# Editing a minibinder against a Corynebacterium PRD domain-containing protein

Target sequence: MDFDLPAVEAVAITLHLVNAGLRQGDLTDTYLMTGVFSQLFEIIEQSYGITVPRESVTAARFITHLRYLFVRARQGTQLQEGMVVLNRSLQLEHPEAIACAGRLAAVLSLRLGQPLTDDEVAYLALHIARLVG

Starting binder: MSEEDKSKEAIKILKEKAEELYEKVKNGEITVDEFVSEFLSAIDKFSKNHSSKDDDLVDDLFNIFDEARVNKESLDEMFERIKRALEEYLQ

Computed backbone of the complex, before any changes:
Amino acid sequence: MDFDLPAVEAVAITLHLVNAGLRQGDLTDTYLMTGVFSQLFEIIEQSYGITVPRESVTAARFITHLRYLFVRARQGTQLQEGMVVLNRSLQLEHPEAIACAGRLAAVLSLRLGQPLTDDEVAYLALHIARLVG
Amino acid sequence: MSEEDKSKEAIKILKEKAEELYEKVKNGEITVDEFVSEFLSAIDKFSKNHSSKDDDLVDDLFNIFDEARVNKESLDEMFERIKRALEEYLQ
């Protein structure tokens, strides 16, 4: 089954754009992250009962935001202490996305070796809502 | 009113919101993080109420935020990029 390598290839193209600011990026981290992205899409699909086309522009843009999350985590600059308005808005408007983001955060925290802040989970939920909506 | 006219009116409102929030930071009324929190919430509301044609603008705005954080850009640098993006979609 040669399945999705198109999603992996979209990630590679997205990584080129993101990594221009990351000095080629750490190639080891890049490789490890492609497997994580597949897991995250599966969680989203199961949480919403949908299929997310891995070659879609919206999937690629979601991956781009995930790459920025990884960069912030590696830099020690996770979002924190400022997203009160966003958090409240998402709890009211996108409760399923918040729940789904918590599930992604469990996987991401394990892969990153550090917990995600509540603000990172909220920002992730915002992008989940855009992806599925 | 055409869909394009409705979209541009909503973009003008989003631009006015960004300008209002920027002035509040400059006046010491809110922090940069509060600016970001409120503006991201405004972008989310904008995206829910508008057509797929506005998706490129919304993505540009989120990318500006992400790039500003990773590159440690100042509020002034980030705001100028936000303003320019909104103006491009208004013409």

All structures and effects on binding described here were computed, not measured.

## F62->S + F65->I + V70->I

The starting design served as the first reference. On its third helix, F62 lay among the target's H65, Y123, L126, H127 and R130, F65 against L79 and Y123, and V70 against Y68, V71 and Q75. With these edits, the predicted complex was far less stable. S62 only hydrogen-bonded to the target's R130, I65 had no steady partner, and I70 retained Y68 and V71. Removing both rings probably cost too much buried surface.

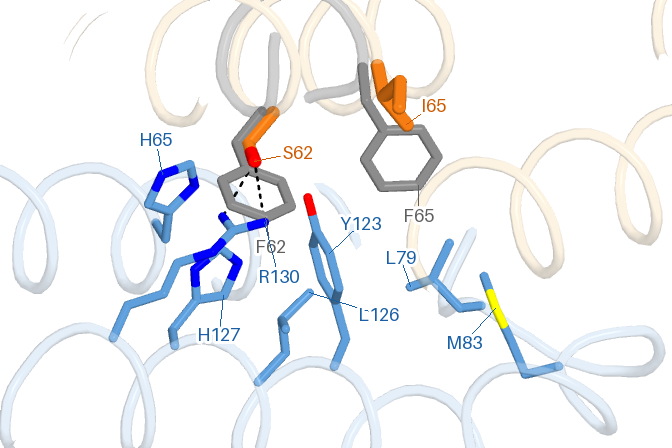
F62->S and F65->I near the target's L79, Y123 and H127, with old side chains gray, new ones orange and target residues blue. Each close-up shows one of several predicted models, with close polar atoms joined by dashes; the text follows the consensus of the predictions, so the two can differ.

## D33->A + R81->D

D33, on the binder's second helix, touched the target's G82, while R81, on its fourth, had no lasting contact. The mutant was predicted to bind more avidly and became the reference. A33 met the target's E81, which also gained a salt bridge to binder R69; D81 stayed off the interface. Removing a negative charge near that glutamate may have helped, though neither edit was tested alone.

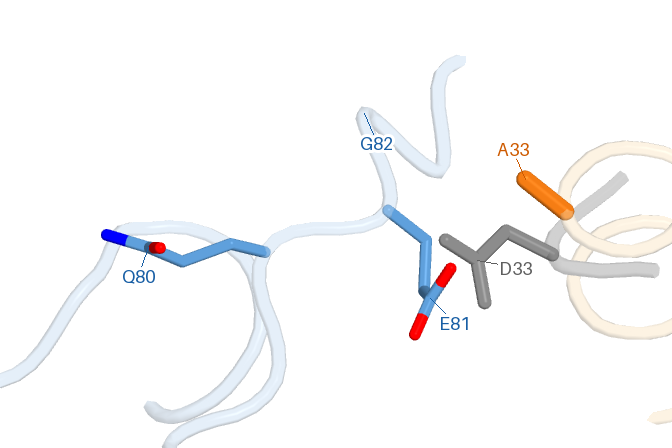
D33->A beside the target's Q80, E81 and G82.

## D59->H + E67->L + V70->I

Binder D59 touched the target's R61 and paired with R130. Binder E67 hydrogen-bonded to the target's Y68, and V70 rested on Y68 and V71. Modelled binding held steady, so the reference stayed. H59 kept R61 without the salt bridge, while L67 and I70 both lay against Y68, suggesting that nonpolar contact sufficed there.

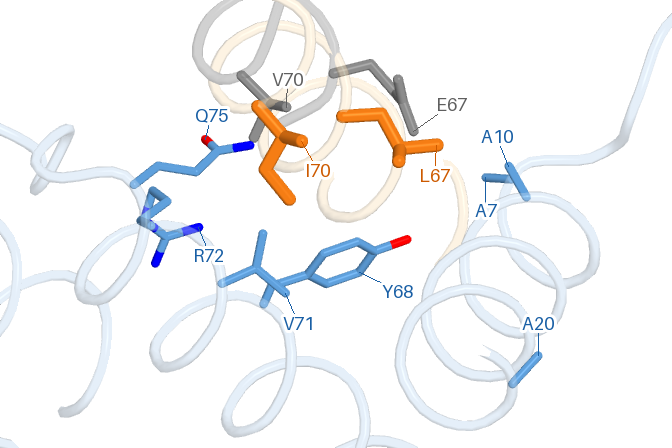
V70->I and E67->L near the target's Y68 and V71.

## D59->H + E67->L

These edits again replaced the binder's salt bridge to target R130 and hydrogen bond to Y68, but left V70 alone. The predicted complex was about as stable as the reference, which was kept. H59 and L67 made the same contacts as before. The comparison suggested that isoleucine at 70 had added little, and that both polar bonds were dispensable.

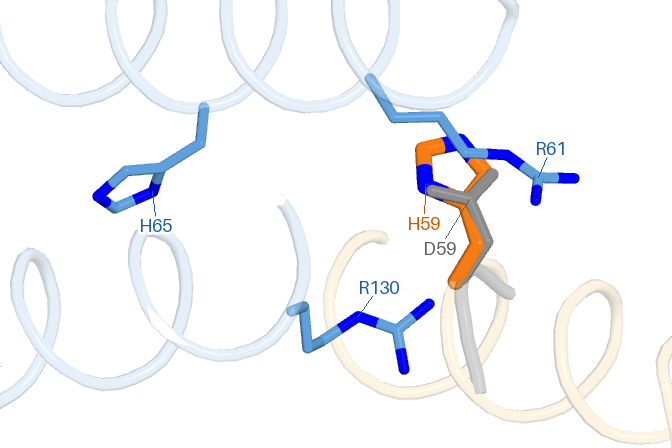
D59->H near the target's R61 and R130.

## D44->N + N63->Q + D66->Y

Binder D44 hydrogen-bonded to the target's H94, and N63 grazed T64, H65 and Y68. Binder D66 hydrogen-bonded to the target's H65 and Y123, touched Y68 and formed a salt bridge with R72. The mutant was expected to bind far less avidly than the reference. The model could not place it reliably, so its contacts were unknown. A bulky, uncharged tyrosine at 66 was a plausible cause.

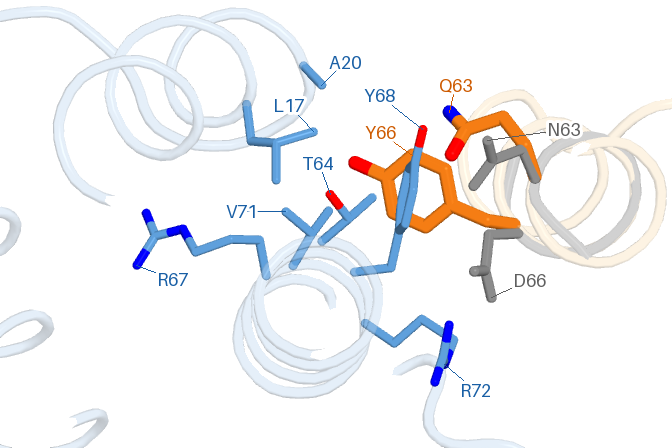
D66->Y and N63->Q laid onto the reference pose, near the target's T64, Y68 and R72.

## V58->L + D66->H

Binder V58 leaned on the target's R130, and D66 linked H65, R72 and Y123. Predicted binding dropped sharply, again without a trustworthy pose. Histidine can hydrogen-bond but offers arginine no negative charge, which may explain the loss, although L58 could have contributed.

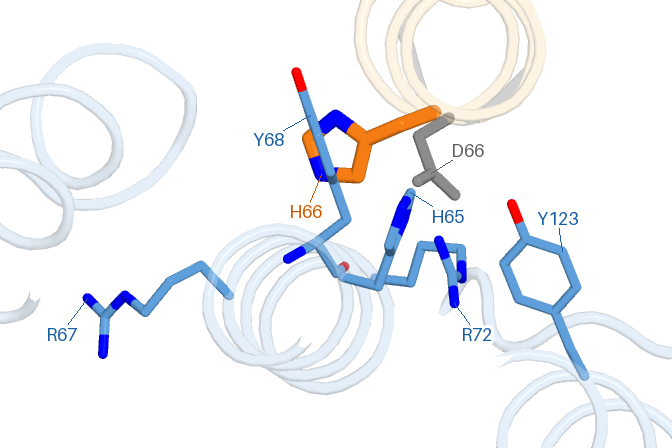
D66->H laid onto the reference pose, among the target's H65, R72 and Y123.

## D55->W + F62->G

Binder D55 only brushed the target's R61 and R130, whereas F62 nestled among Y123, L126, H127 and R130. These edits left the modelled complex much less stable. W55 reached the target's R130, but G62 scarcely met Y123, and binder D59 lost its salt bridge. Glycine likely left a gap and loosened the helix.

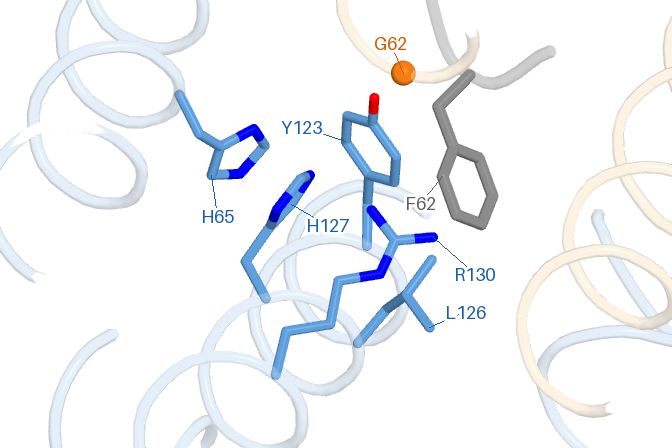
F62->G near the target's Y123, L126, H127 and R130.

## V58->L + F65->L + D66->N

Binder V58 touched the target's R130, F65 covered L79 and Y123, and D66 bonded to H65, R72 and Y123. The mutant was predicted to bind far less avidly, and no dependable pose emerged. Asparagine keeps aspartate's shape without its charge, hinting that the charge mattered, but the two leucines clouded that inference.

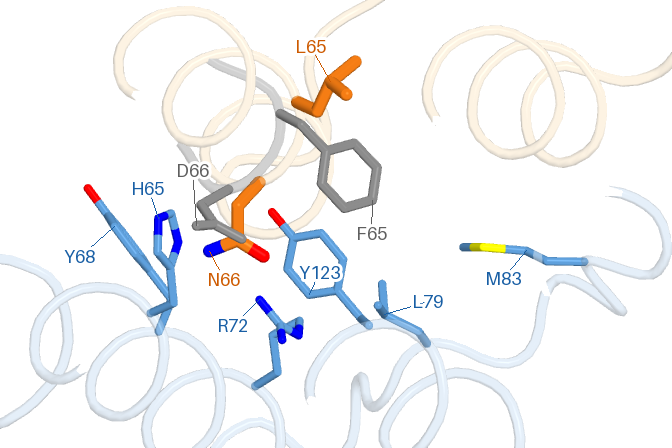
D66->N and F65->L laid onto the reference pose, near the target's R72, L79 and Y123.

## F62->W + F65->Y + E67->N

The binder's F62 and F65 shared the target's Y123, while E67 bonded to Y68. Binding fell steeply in the model. Yet W62 still met the target's Y123, L126 and H127, Y65 kept L79 and Y123, and N67 kept the hydrogen bond. These contacts explained little, though the larger rings may have displaced the second helix: binder L40 lost target Y123, and S41 lost L86.

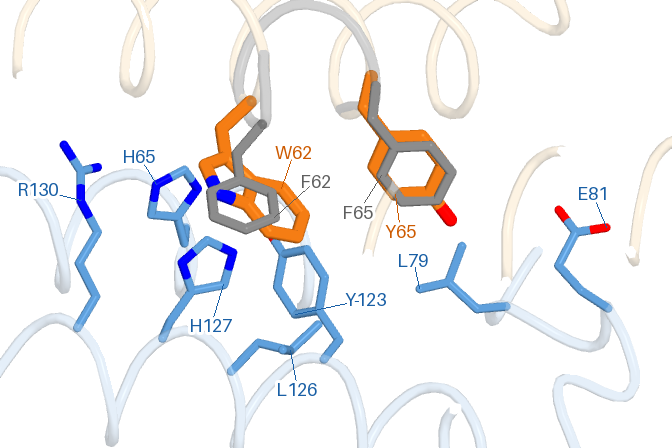
F62->W and F65->Y near the target's L79, Y123 and H127.

## A33->N + S37->V + D59->W

Binder A33 touched the target's E81, S37 met M83 and hydrogen-bonded to the backbone of V85 and L86, and D59 engaged R61 and R130. The computed complex became less stable. N33 made only glancing contact, V37 lost the hydrogen bonds, and W59 spread over the target's R61, F62, H127 and R130. Binder V36 and L40 both left target M83, so valine may have pushed that loop away.

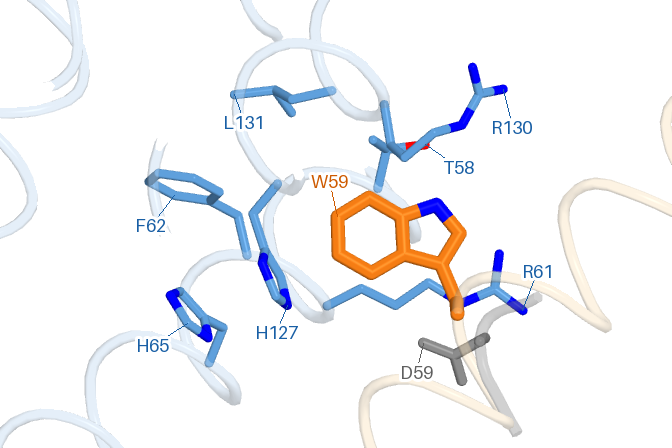
D59->W among the target's R61, F62, H127 and R130.

## F65->I + R69->F

Binder F65 and R69 both touched the target's L79; F65 also met Y123, and R69 paired with E81. The mutant was expected to bind much less avidly than the reference. I65 hardly reached the target's Y123, and F69 kept only L79. Hydrophobic side chains apparently could not replace the ring at 65 and the charge at 69 together.

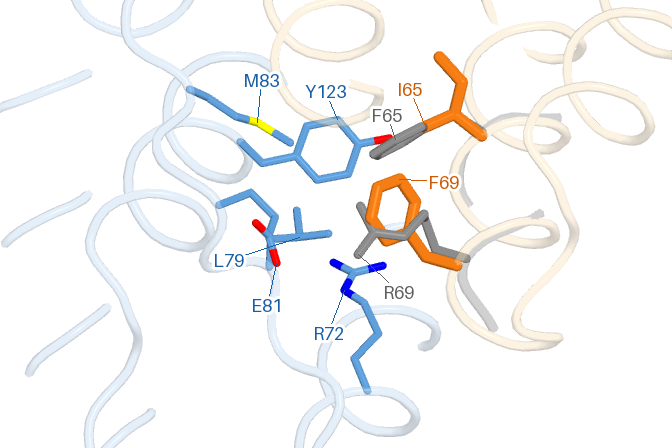
R69->F and F65->I near the target's L79, E81 and Y123.

## D56->H + F65->L

Binder D56 formed a salt bridge with the target's R61, and F65 lay against L79 and Y123. Modelled binding dropped. Neither new residue held a steady contact, and binder R69 lost target E81. Binder D55 took over the bridge to R61, perhaps cushioning the loss.

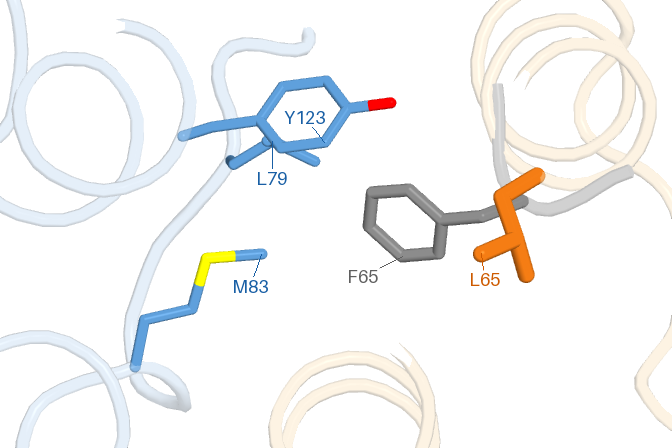
F65->L near the target's L79, M83 and Y123.

## S37->F + D44->H + R69->V

Binder S37 sat against the target's M83 and the V85–L86 backbone, D44 bonded to H94, and R69 engaged L79 and E81. The predicted complex was far less stable. F37 met the target's G82 and M83, H44 moved to L126, and V69 touched R72 and L79, all without their former polar bonds. Binder L40 lost target M83 and L86, suggesting that the new ring wedged the surfaces apart.

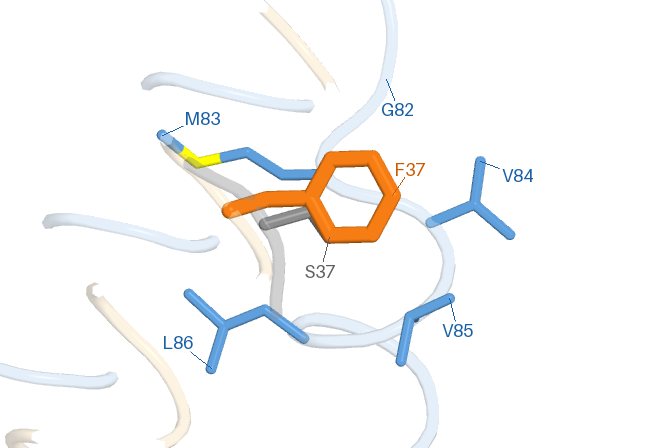
S37->F beside the target's G82, M83, V85 and L86.

## D59->E + E67->P + R69->M

Binder D59 paired with the target's R130, E67 bonded to Y68, and R69 paired with E81. The mutant was predicted to bind far less avidly. E59 bridged the target's R61 and R130, P67 touched Y68, and M69 met L79 and Y123, which binder F65 lost. Proline probably distorted the helix, and methionine gave up a charge.

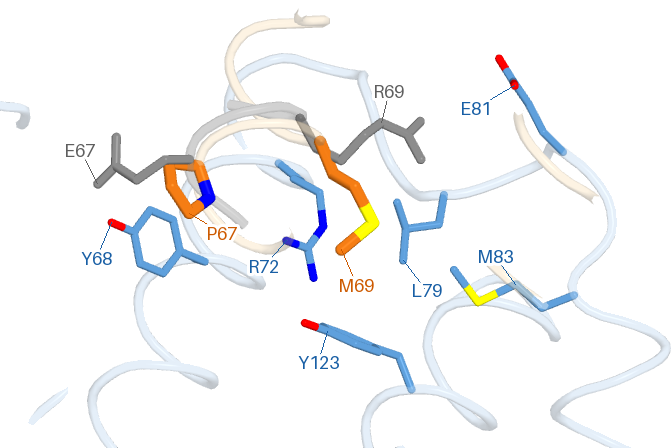
R69->M and E67->P near the target's Y68, L79 and Y123.

## E38->N + D66->V + R69->K

Binder E38 rested on the target's V85, D66 bonded to H65, R72 and Y123, and R69 reached L79 and E81. Computed binding fell sharply, and the pose was too uncertain to interpret. Valine can make none of aspartate's side-chain bonds, making it the likeliest cause.

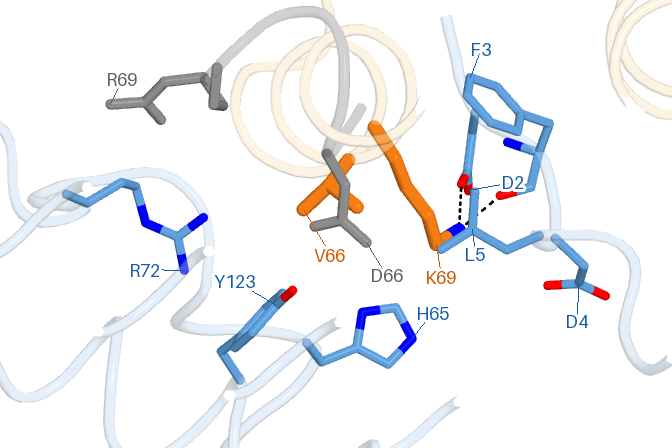
D66->V and R69->K, shown with target residues including H65, R72 and Y123.

## K48->L + F62->Y

Binder K48 paired with the target's E93 and touched H94, while F62 sat between Y123, L126, H127 and R130. The modelled complex became much less stable, with no reliable placement. Either the lost charge or an extra hydroxyl in a tight site could have been responsible.

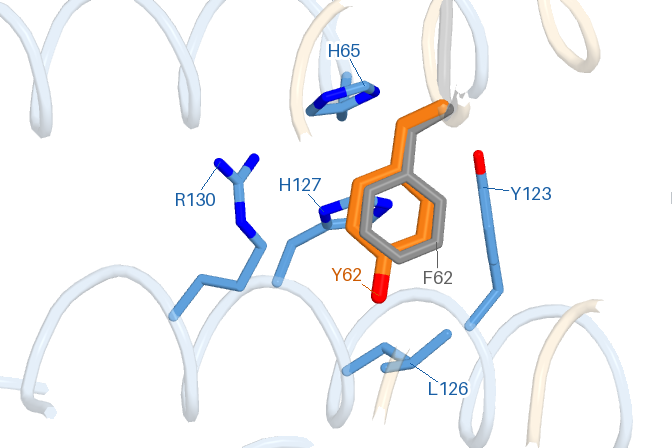
F62->Y laid onto the reference pose, near the target's H65, Y123 and H127.

## F65->K + E67->R

Binder F65 contacted the target's L79 and Y123, and E67 bonded to Y68. The mutant was expected to bind far less avidly than the reference. K65 merely skimmed the target's E81 and M83, and R67 found no lasting partner. Positive charges probably suited neither the hydrophobic patch nor the neighborhood of target R72.

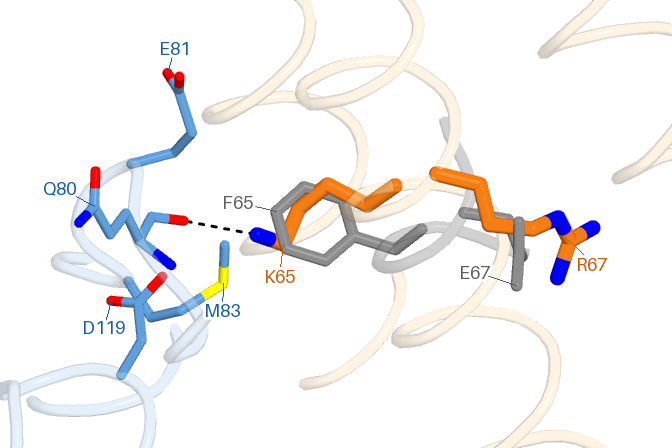
F65->K and E67->R, with the old binder laid onto the new pose, near the target's E81 and M83.

## S37->G + E38->N + F62->T

Binder S37 engaged the target's M83, V85 and L86, E38 touched V85, and F62 lay among Y123, L126, H127 and R130. Predicted binding rose, and the mutant became the reference. G37 made only faint contact, and N38 kept target V85. T62 hydrogen-bonded to the target's H65, made a backbone hydrogen bond with Y123 and touched H127, while binder R69 gained R72 and T77. Threonine may have combined a useful hydroxyl with bulk that serine lacked, and glycine may have eased the fit, but no edit was isolated.

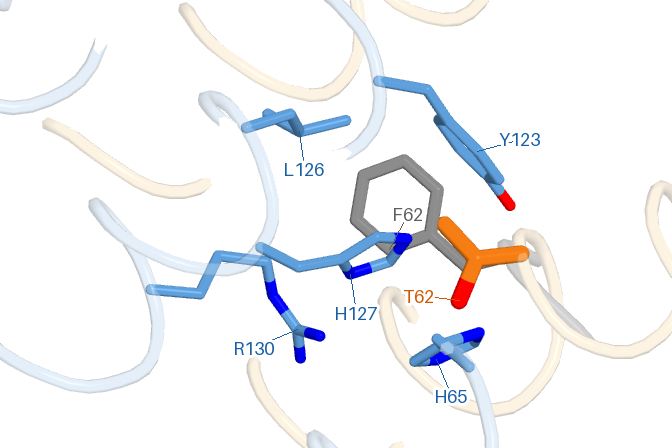
F62->T among the target's H65, Y123 and H127.

## What the target wants

The best design carried D33->A + S37->G + E38->N + F62->T + R81->D. It was predicted to bind better than the start, with a confidently modelled interface.

Final binder: MSEEDKSKEAIKILKEKAEELYEKVKNGEITVAEFVGNFLSAIDKFSKNHSSKDDDLVDDLTNIFDEARVNKESLDEMFEDIKRALEEYLQ

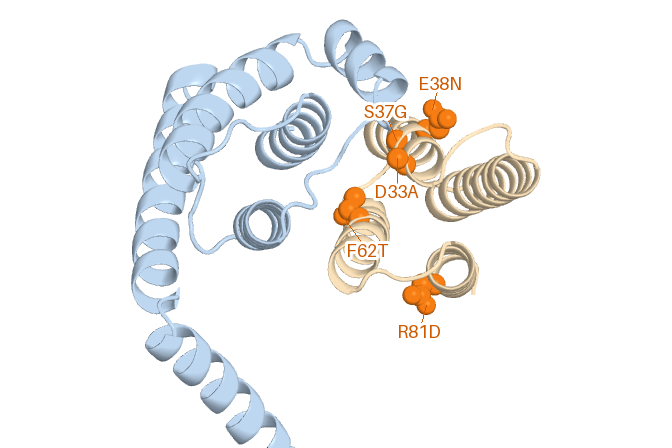
The final complex, with the target pale blue, the binder pale orange and side chains that differ from the start as orange spheres.

On the binder's third helix, the predictions favored aspartate at 66, facing the target's H65, R72 and Y123; every mutant replacing it lost a reliable pose. They also favored arginine at 69, beside the target's T77–L79 loop, and phenylalanine at 65, although F65 had no steady contact in the final model. Position 62 accepted phenylalanine or threonine, while mutants with serine, glycine, tyrosine or tryptophan fared badly. Positions 59, 67 and 70 were more forgiving, tolerating histidine, leucine and isoleucine respectively.

On the second helix, the favored design had small residues at 33 and 37, with leucine at 40 against the target's M83, L86, Y123 and L126. It also kept binder D44, K48 and D56 paired with target H94, E93 and R61. The predictions argued against bulk at 37, positive charge at 65, proline or arginine at 67 and, most consistently, losing the carboxylate at 66. Because edits always came in groups, these preferences remained inferences.